Mutating an antibody Fv against a heavy-metal-associated domain

Target, a heavy-metal-associated domain-containing protein from Acidobacteriota: MKAELNISGMHCESCAADIQETLAETAGVSYAQVSYNDRQAIVDFDENTVQQATILKKIQDLGYTATIAGELQSGVGA

Starting Fv: VH: EVQLVESGGGVVQPGGSLRLSCAASGFTFDDKRMSWIRQAPGKGLEWVSGINHDGIKIYYRDSVKGRFTISRDNSRKTLYLQMNSLRAEDTAVYYCARSNVGGGTKTLFDYWGQGTTVTVSS VL: DIVMTQTPLSLPVTPGEPASISCRSNQDLTNSNGNNLLEWYLQKPGQSPRLLIYKASNRASGVPDRFSGSGAGTDFTLRISRVEAEDVGVYYCMQALKRPYTFGQGTKVDIK

Backbone model:
């Protein structure tokens, strides 16, 4: 499953790097890319292992606000 | 000009405590990750601990976890390492180092201080 | 922990000649973006370490172009195309993929 997130409260590229590393370390997340310039994240995750709400909570625990911008049903199928 | 200046090193008996400081200047301190890296006499480099720009994410190598505490004061542009329960194997020169983490591309330890010496001996 | 192994540990050199240092990791250092997170440092006698190379092959600011890095995955090389007297010191590779960040043992480069 692929989620596109809007993130606010990032004040530098180090903020984006922290979020990206936290998401990439999360069980069930196979891909995470956070853009400081776009204030966005793209996250590929296995919904059987981790819920979208858990992903948002991890970002909130770092001190940022995250909202769903879009949800892709089939990220990369063969 | 980026400068990092460590202080607080000294000689201490095993089980003792020391607090290291690293004074930073010449860059926006609040935007950078910081680390402590040590080098035992005649030995190689060993990463000890790291802290993110606002102090929320903190990491330690296993051998110091529970004994060392990294912290930062962004208003004073200073990084700290509180070292408790010191052991002979903690004897080293301790460097503070800055990380530059731009976007998805990062450069670890692009600037280093000159180091402060910690000696733990009976 | 990711183990980094450097060879050789001691490298006597003649100025003007090329030199190479090998660094091997027990784990693949490629991140999800395809970057090899391997860095090279030089510690000159009596000095702090200095970053030379990041992401396996990118020279840090102010590093002369006689220094180059190559390799991917688990095998990396630092090359000095023409060694100068000022290049003496201990060279370290470091993996930047996973904490704890870990260094190789160091390669002491010295003039013959």
């Amino acid at each position: 499953m692929k989620a596109e997130l809007n993130i606010s409260g990032m004040h530098c590229e180090s903020c984006a790097a922290d979020i990206q590393e936290t998401l990439a370390e999360t069980a069930g997340v196979s891909y995470a890319q956070v853009s400081y310039n776009d204030r966005q994240a793209i996250v590929d995750f296995d919904e059987n292992t981790v819920q979208q709400a858990t992903i948002l909570k991890k970002i909130q625990d770092l001190g940022y606000t995250a909202t769903i911008a879009g949800e892709l049903q089939s990220g990369v199928g063969a | 000009e980026v400068q990092l200046v460590e202080s607080g090193g000294g000689v201490v008996q095993p089980g003792g405590s020391l607090r290291l400081s690293c004074a930073a200047s010449g860059f926006t301190f609040d935007d950078k990750r910081m680390s402590w890296i040590r080098q035992a006499p005649g030995k190689g480099l060993e990463w000890v601990s790291g802290i993110n720009h606002d102090g929320i994410k903190i990491y330690y190598r296993d051998s110091v976890k529970g004994r060392f505490t990294i912290s930062r004061d962004n208003s004073r542009k200073t990084l700290y390492l509180q070292m408790n329960s010191l052991r002979a194997e903690d004897t080293a020169v301790y460097y503070c180092a800055r990380s530059n983490v731009g976007g998805g591309t990062k450069t670890l330890f692009d600037y280093w201080g000159q180091g402060t010496t910690v000696t733990v001996s009976s | 922990d990711i183990v980094m192994t450097q060879t050789p540990l001691s490298l006597p050199v003649t100025p003007g000649e090329p030199a190479s240092i090998s660094c091997r990791s027990n784990q693949d250092l490629t991140n999800s973006n395809g970057n090899n997170l391997l860095e090279w440092y030089l510690q000159k006698p009596g000095q702090s370490p200095r970053l030379l190379i990041y992401k396996a092959s990118n020279r840090a600011s102010g590093v002369p172009d006689r220094f180059s890095g190559s390799g991917a995955g688990t095998d990396f090389t630092l090359r000095i195309s023409r060694v100068e007297a000022e290049d003496v010191g201990v060279y370290y590779c470091m993996q930047a993929l996973k904490r704890p960040y870990t260094f190789g043992q160091g390669t002491k480069v010295d003039i013959k």

The site centered on a target helix running through E13, S14, C15, A17, D18, Q20 and E21. Beside it lay the loop residues H11 and C12, a strand from S30 to V34, and L62 and Y64. In the starting design, heavy R33, heavy K106 and light R99 formed salt bridges to target E21, with heavy R33 also reaching D18.

Numbering is sequential along each chain. Binder residues are labelled heavy or light, and all others belong to the target. Each round mutated the best design so far, called the parent. Nothing was tested at the bench: every structure and every effect on binding came from a model.

1. The first mutation was H to R at heavy position 53, in CDR-H2. The histidine hydrogen-bonded to target S14 and D18 and packed against S14 and C15. The mutation was predicted to compromise affinity. The model could not place the complex reliably, so the new contacts were unknown. Arginine might seem a natural partner for D18, but its long side chain probably suited this spot less well than a compact ring.

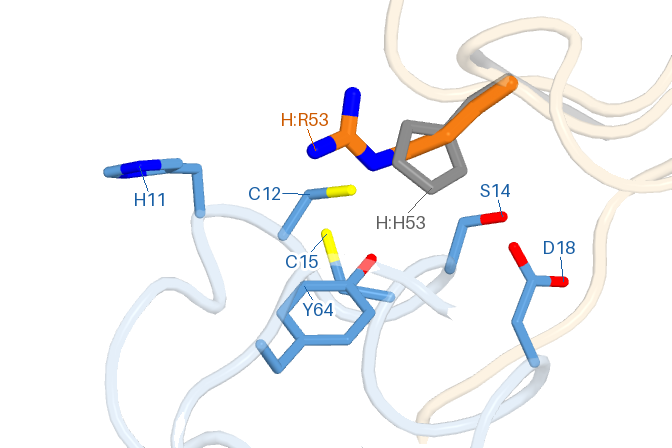
H to R at heavy 53 near target S14, C15 and D18, with the old side chain gray, the new one orange and target residues blue. Each close-up shows one of several predicted models, with close polar atoms joined by dashes; the text counts only contacts that most of the models share.

2. This round paired G to T at heavy position 104 with S to T at light position 32. Neither old residue had a stable target contact. In the model, the pair seemed not to matter for binding. Heavy T104 stayed clear of the target, light T32 grazed S30, Y31 and A32, and heavy H53 picked up C12. These additions were apparently too marginal to count, and the parent was kept.

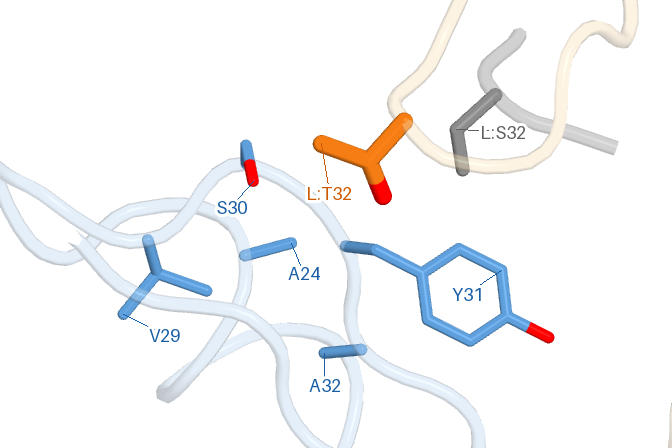
S to T at light 32, with target S30, Y31 and A32.

3. Next came H to D at heavy position 53, again replacing the ring that met S14, C15 and D18. This appeared to impair modelled binding, and no dependable pose emerged. Aspartate could be repelled by D18, but since both charges had now lost ground, the simpler inference was that histidine's shape and hydrogen bonding were missed.

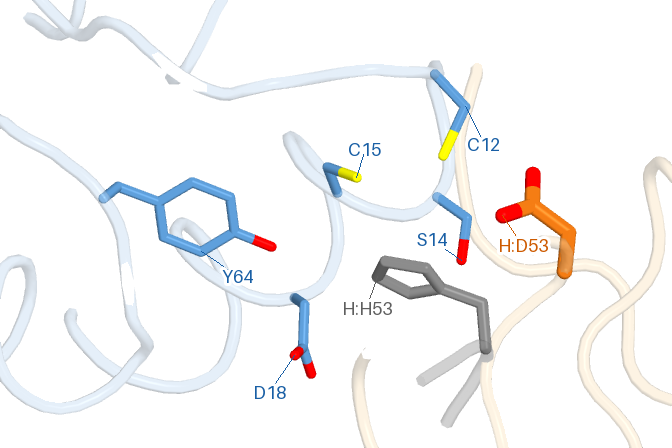
H to D at heavy 53, with target S14, C15 and D18.

4. S to T at light position 32 was tried alone, replacing a serine with no lasting contact. Predicted affinity stayed level with the parent's. The threonine packed against target Y31, but one extra methyl group probably buried too little surface to matter. It was not retained.

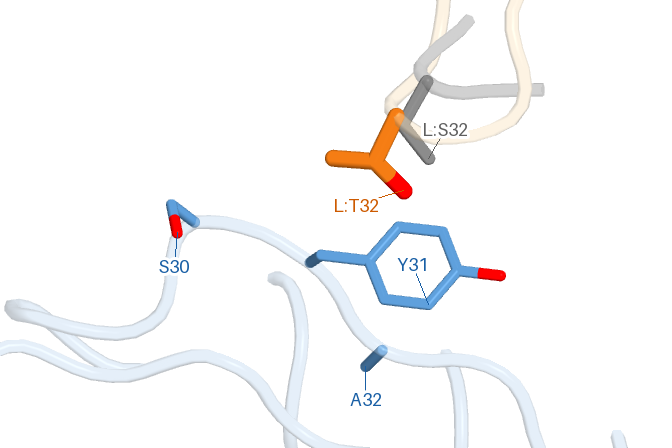
S to T at light 32, beside target S30, Y31 and A32.

5. Four heavy mutations came together: H to F at position 53, D to G at 54, I to Y at 56 and G to N at 102. Heavy H53 met S14, C15 and D18, heavy D54 sat near the like-charged D18, and heavy I56 and G102 brushed L62 and E13, respectively. Carrying these, the binder was predicted to bind worse than the parent. Its pose was uncertain. Losing the histidine was a plausible cause, given rounds 1 and 3, though the other three could have contributed.

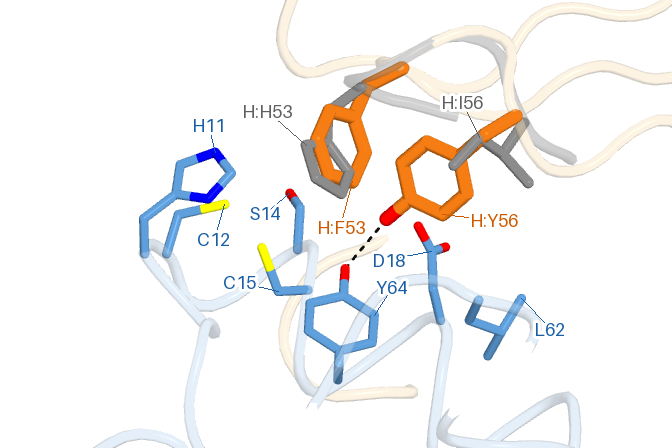
H to F at heavy 53 and I to Y at heavy 56, with target S14, C15, D18 and L62.

6. G to T at heavy position 104 was tested by itself, at a CDR-H3 glycine that made no consistent contact. The mutation spared predicted affinity. The threonine found no partner either, and heavy K106 lost its salt bridge to E21. That bridge may have been dispensable because two other basic residues served E21. The parent stood.

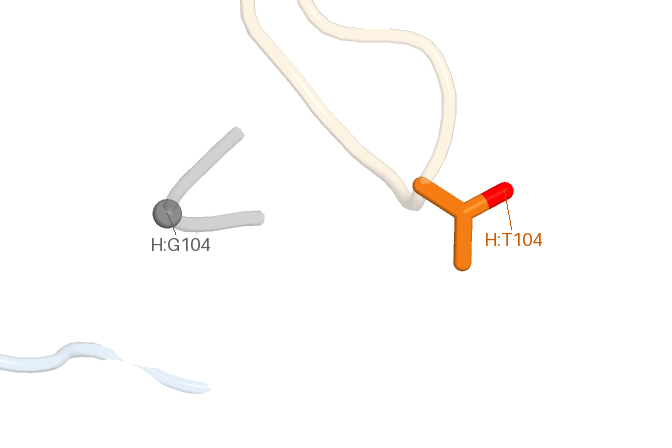
G to T at heavy 104, with the old binder laid onto the new pose and no target residue close enough to draw.

7. The same non-contacting glycine was changed again, G to R at heavy position 104. This seemed to make no difference to computed binding. The arginine did not engage the target, while the heavy K106 bridge and the backbone hydrogen bond from heavy G103 to E13 disappeared. The contacts did not explain why those losses cost nothing, and the parent was unchanged.

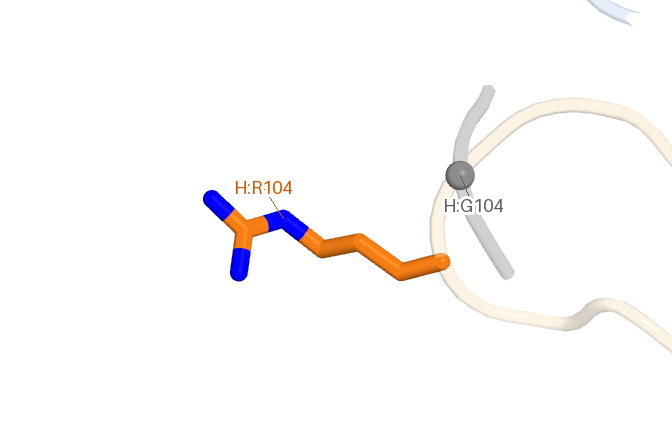
G to R at heavy 104, with the old binder overlaid on the new pose and no target residue near enough to show.

8. This round combined K to L at heavy position 57, G to T at heavy 104, S to T at light 32 and N to Q at light 33. Heavy K57 had packed against L62 and light N33 had hydrogen-bonded to target Q33; the other two had no regular partner. The set appeared to enhance modelled binding and became the parent. Heavy L57 lay against both D18 and L62, light Q33 hydrogen-bonded to Q20, light T32 met Y31, and heavy T104 remained free. Both threonines had been neutral, which pointed toward the leucine's nonpolar packing or the glutamine's longer reach, but neither was isolated.

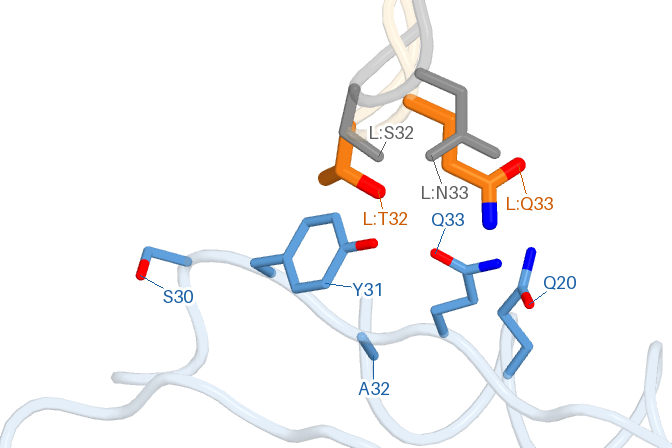
N to Q at light 33 and S to T at light 32, with target Q20, Y31 and Q33.

9. The mutation was D to L at heavy position 54, where the aspartate now only skimmed Y64. Predicted affinity rose relative to the parent, and the leucine was carried forward. It too only skimmed Y64, but heavy D31 gained a backbone hydrogen bond to S14. The likely benefit was removing a negative charge near an acidic helix, since this aspartate had started out close to D18.

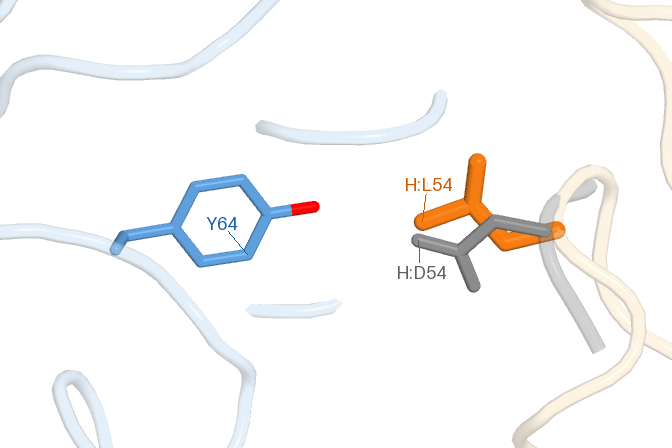
D to L at heavy 54, with target Y64.

10. R to Y at heavy position 33 was paired with T to Y at light position 32. The arginine formed salt bridges with D18 and E21, and the threonine rested on Y31. With both tyrosines, the binder was predicted to bind far worse than the parent. No trustworthy pose was found. Tyrosine cannot replace a double salt bridge, but a bulky ring at light 32 might also have crowded the strand.

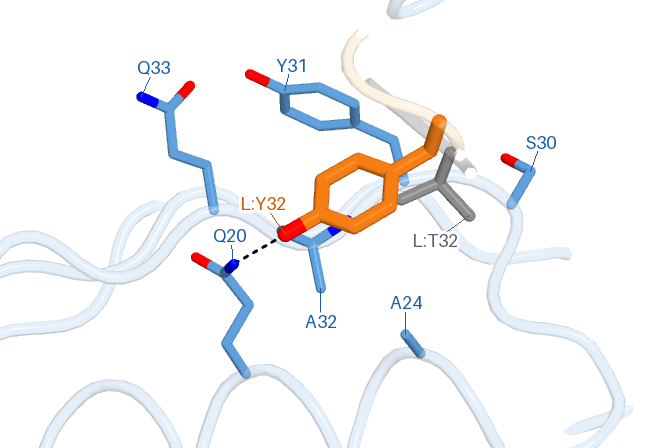
T to Y at light 32, with target S30, Y31 and A32.

11. Two heavy mutations followed, I to H at position 56 and T to I at position 107. The old isoleucine just reached L62, and the threonine had no steady partner. The pair greatly boosted predicted affinity and gave a new parent. Heavy H56 only brushed D18 and L62, and heavy I107 stayed off the target, yet the backbone of heavy G103 gained hydrogen bonds to target Q20 and Q33. The effect was probably indirect, through a better-seated CDR-H3, and could not be assigned to either mutation.

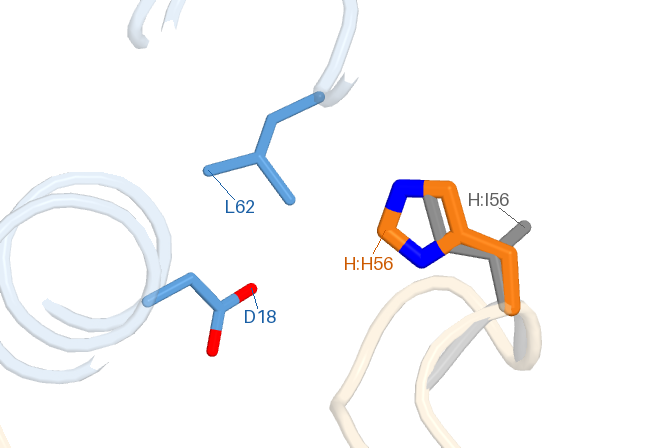
I to H at heavy 56, with target D18 and L62.

12. G to R at heavy position 103 replaced the glycine whose backbone bonded to target E13, Q20 and Q33. It seemed to hurt computed binding badly. The arginine made only glancing contact with E13 and N37, all three bonds vanished, and light Q33 lost its bond to Q20. Glycine's small size and flexibility probably let the loop approach closely enough to use its backbone.

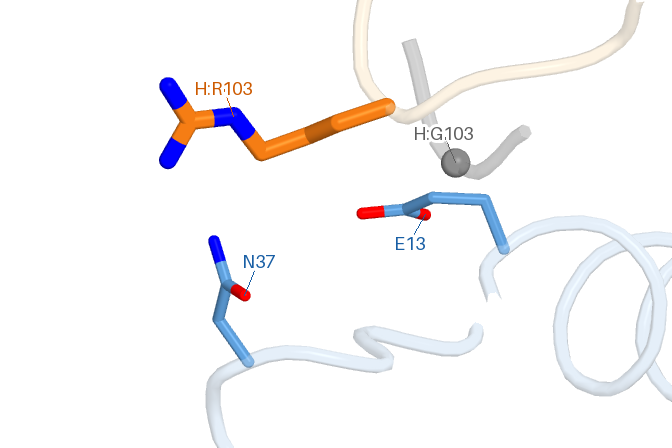
G to R at heavy 103, with target E13 and N37 and the old binder laid onto the new pose.

13. R to K at light position 99 altered a CDR-L3 residue that by now bridged both E21 and E25. Modelled binding appeared unaffected. Lysine kept only the E21 bridge, suggesting that the E25 contact added little. The arginine stayed in the parent.

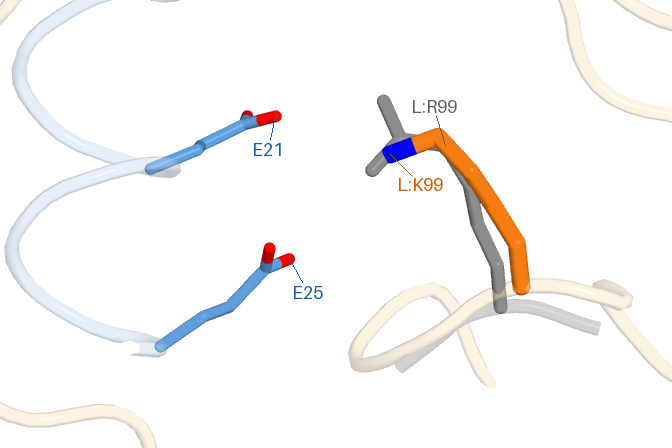
R to K at light 99, with target E21 and E25.

14. This round made D to G at heavy position 31, L to F at heavy 57, G to H at heavy 102 and T to Y at light 32. Heavy D31 had contacted C12 and S14, heavy L57 had packed on D18 and L62, heavy G102 had grazed E13, A17 and Q20, and light T32 had lain against S30 and Y31. Predicted affinity fell sharply, and the model settled on no clear pose. Three added rings could have overcrowded the interface. Tyrosine at light 32 had now figured in two large losses, though never alone.

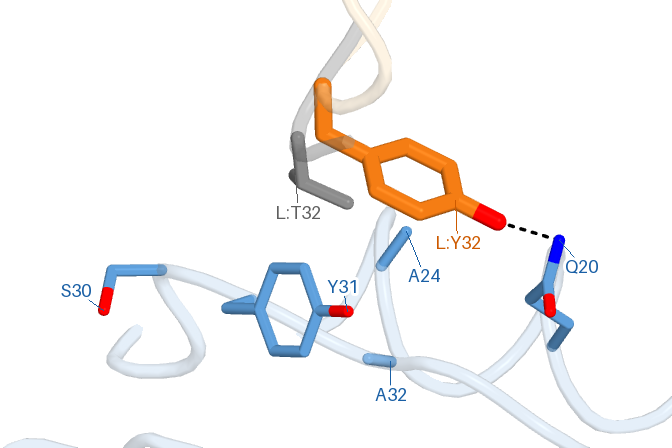
T to Y at light 32, with target A24, S30, Y31 and A32.

15. The mutations were H to G at heavy position 53, V to G at heavy 101, K to D at heavy 106 and Q to S at light 33. The three heavy residues had, in order, packed on S14 and C15, packed on A17, and bridged to E21. Light Q33 had hydrogen-bonded to target Q20, Q33 and the A32 backbone. Carrying all four, the binder was expected to bind much worse than the parent. The pose could not be trusted. Stripping away packing, shortening a hydrogen-bonding side chain and placing an acid near E21 could each have contributed.

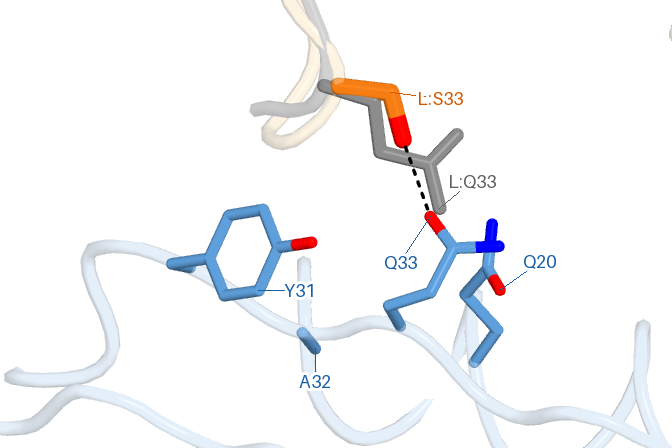
Q to S at light 33, with target Q20, A32 and Q33.

16. V to G at heavy position 101 came with T to I at heavy position 104. The valine packed against A17, and the threonine lightly touched target Q33. Together they severely compromised predicted affinity. The glycine hardly reached A17, the isoleucine packed against A16, and heavy G103 lost all three backbone bonds. Either mutation could have unseated the loop, although the earlier tolerance at heavy 104 made the missing valine the likelier cause.

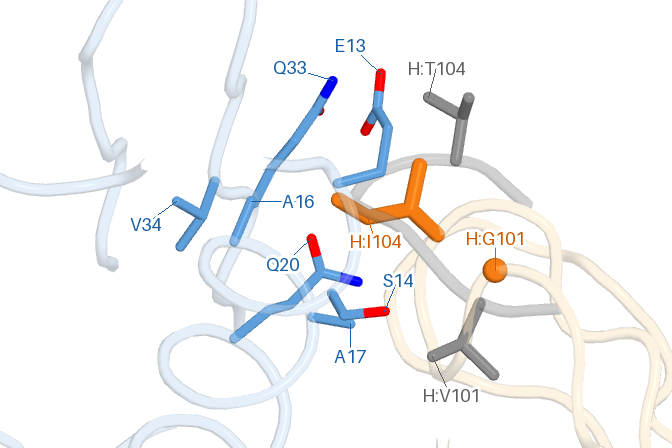
T to I at heavy 104 and V to G at heavy 101, with target A16, A17, Q20 and Q33.

17. T to Q at light position 32 replaced the threonine lying against S30 and Y31. It seemed to help modelled binding and was kept. The glutamine packed against A24, S30 and Y31 and hydrogen-bonded to the backbone of V29, S30 and A32. Light Q33 lost its bond to Q20 but gained packing on target Q33. A long amide side chain probably reached backbone groups along the strand that serine and threonine could not.

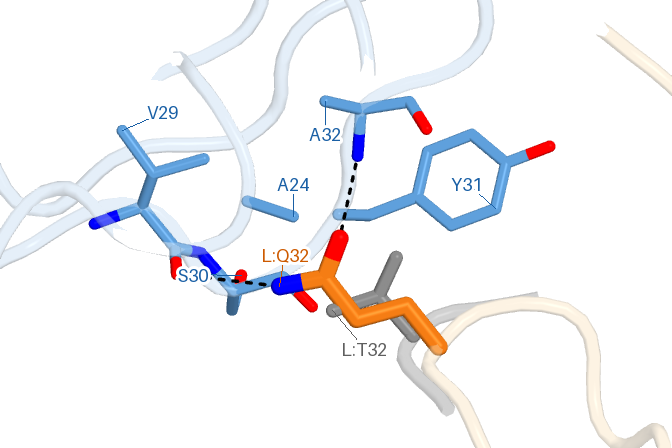
T to Q at light 32, with target A24, V29, S30, Y31 and A32.

The round 17 design was the best overall, with a confidently modelled interface and far better predicted binding than the start. It carried heavy L54, H56, L57, T104 and I107, and light Q32 and Q33.

Final Fv: VH: EVQLVESGGGVVQPGGSLRLSCAASGFTFDDKRMSWIRQAPGKGLEWVSGINHLGHLIYYRDSVKGRFTISRDNSRKTLYLQMNSLRAEDTAVYYCARSNVGGTTKILFDYWGQGTTVTVSS VL: DIVMTQTPLSLPVTPGEPASISCRSNQDLTNQQGNNLLEWYLQKPGQSPRLLIYKASNRASGVPDRFSGSGAGTDFTLRISRVEAEDVGVYYCMQALKRPYTFGQGTKVDIK

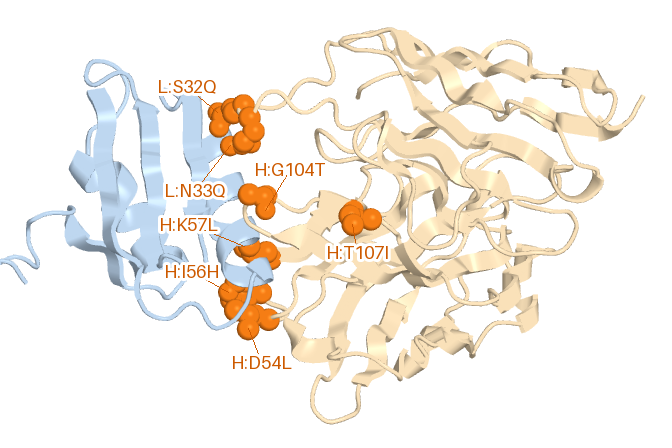
The final complex, with the target pale blue, the binder pale orange and the side chains that differ from the start as orange spheres.

The predictions favored meeting the target's acidic helix with positive charge: heavy R33 across D18 and E21, supported by heavy K106 and either arginine or lysine at light 99. They also favored heavy N52 bonded to D18, although it was never varied, along with histidine at heavy 53 against S14 and C15 and an uncharged leucine at heavy 54. In CDR-H3, the preferred arrangement was valine at heavy 101 on A17 and glycine at heavy 103, its backbone bonded to target E13, Q20 and Q33. Along the strand, the model favored glutamine at light 32 for its backbone hydrogen bonds. Heavy H56, L57 and I107 and light Q33 were supported only as members of groups.

The predictions argued against charged replacements at heavy 53, an acid at heavy 54 and a large side chain at heavy 103. With less certainty, because the mutations came in combination, they also argued against losing heavy R33, shrinking heavy V101 or putting tyrosine at light 32.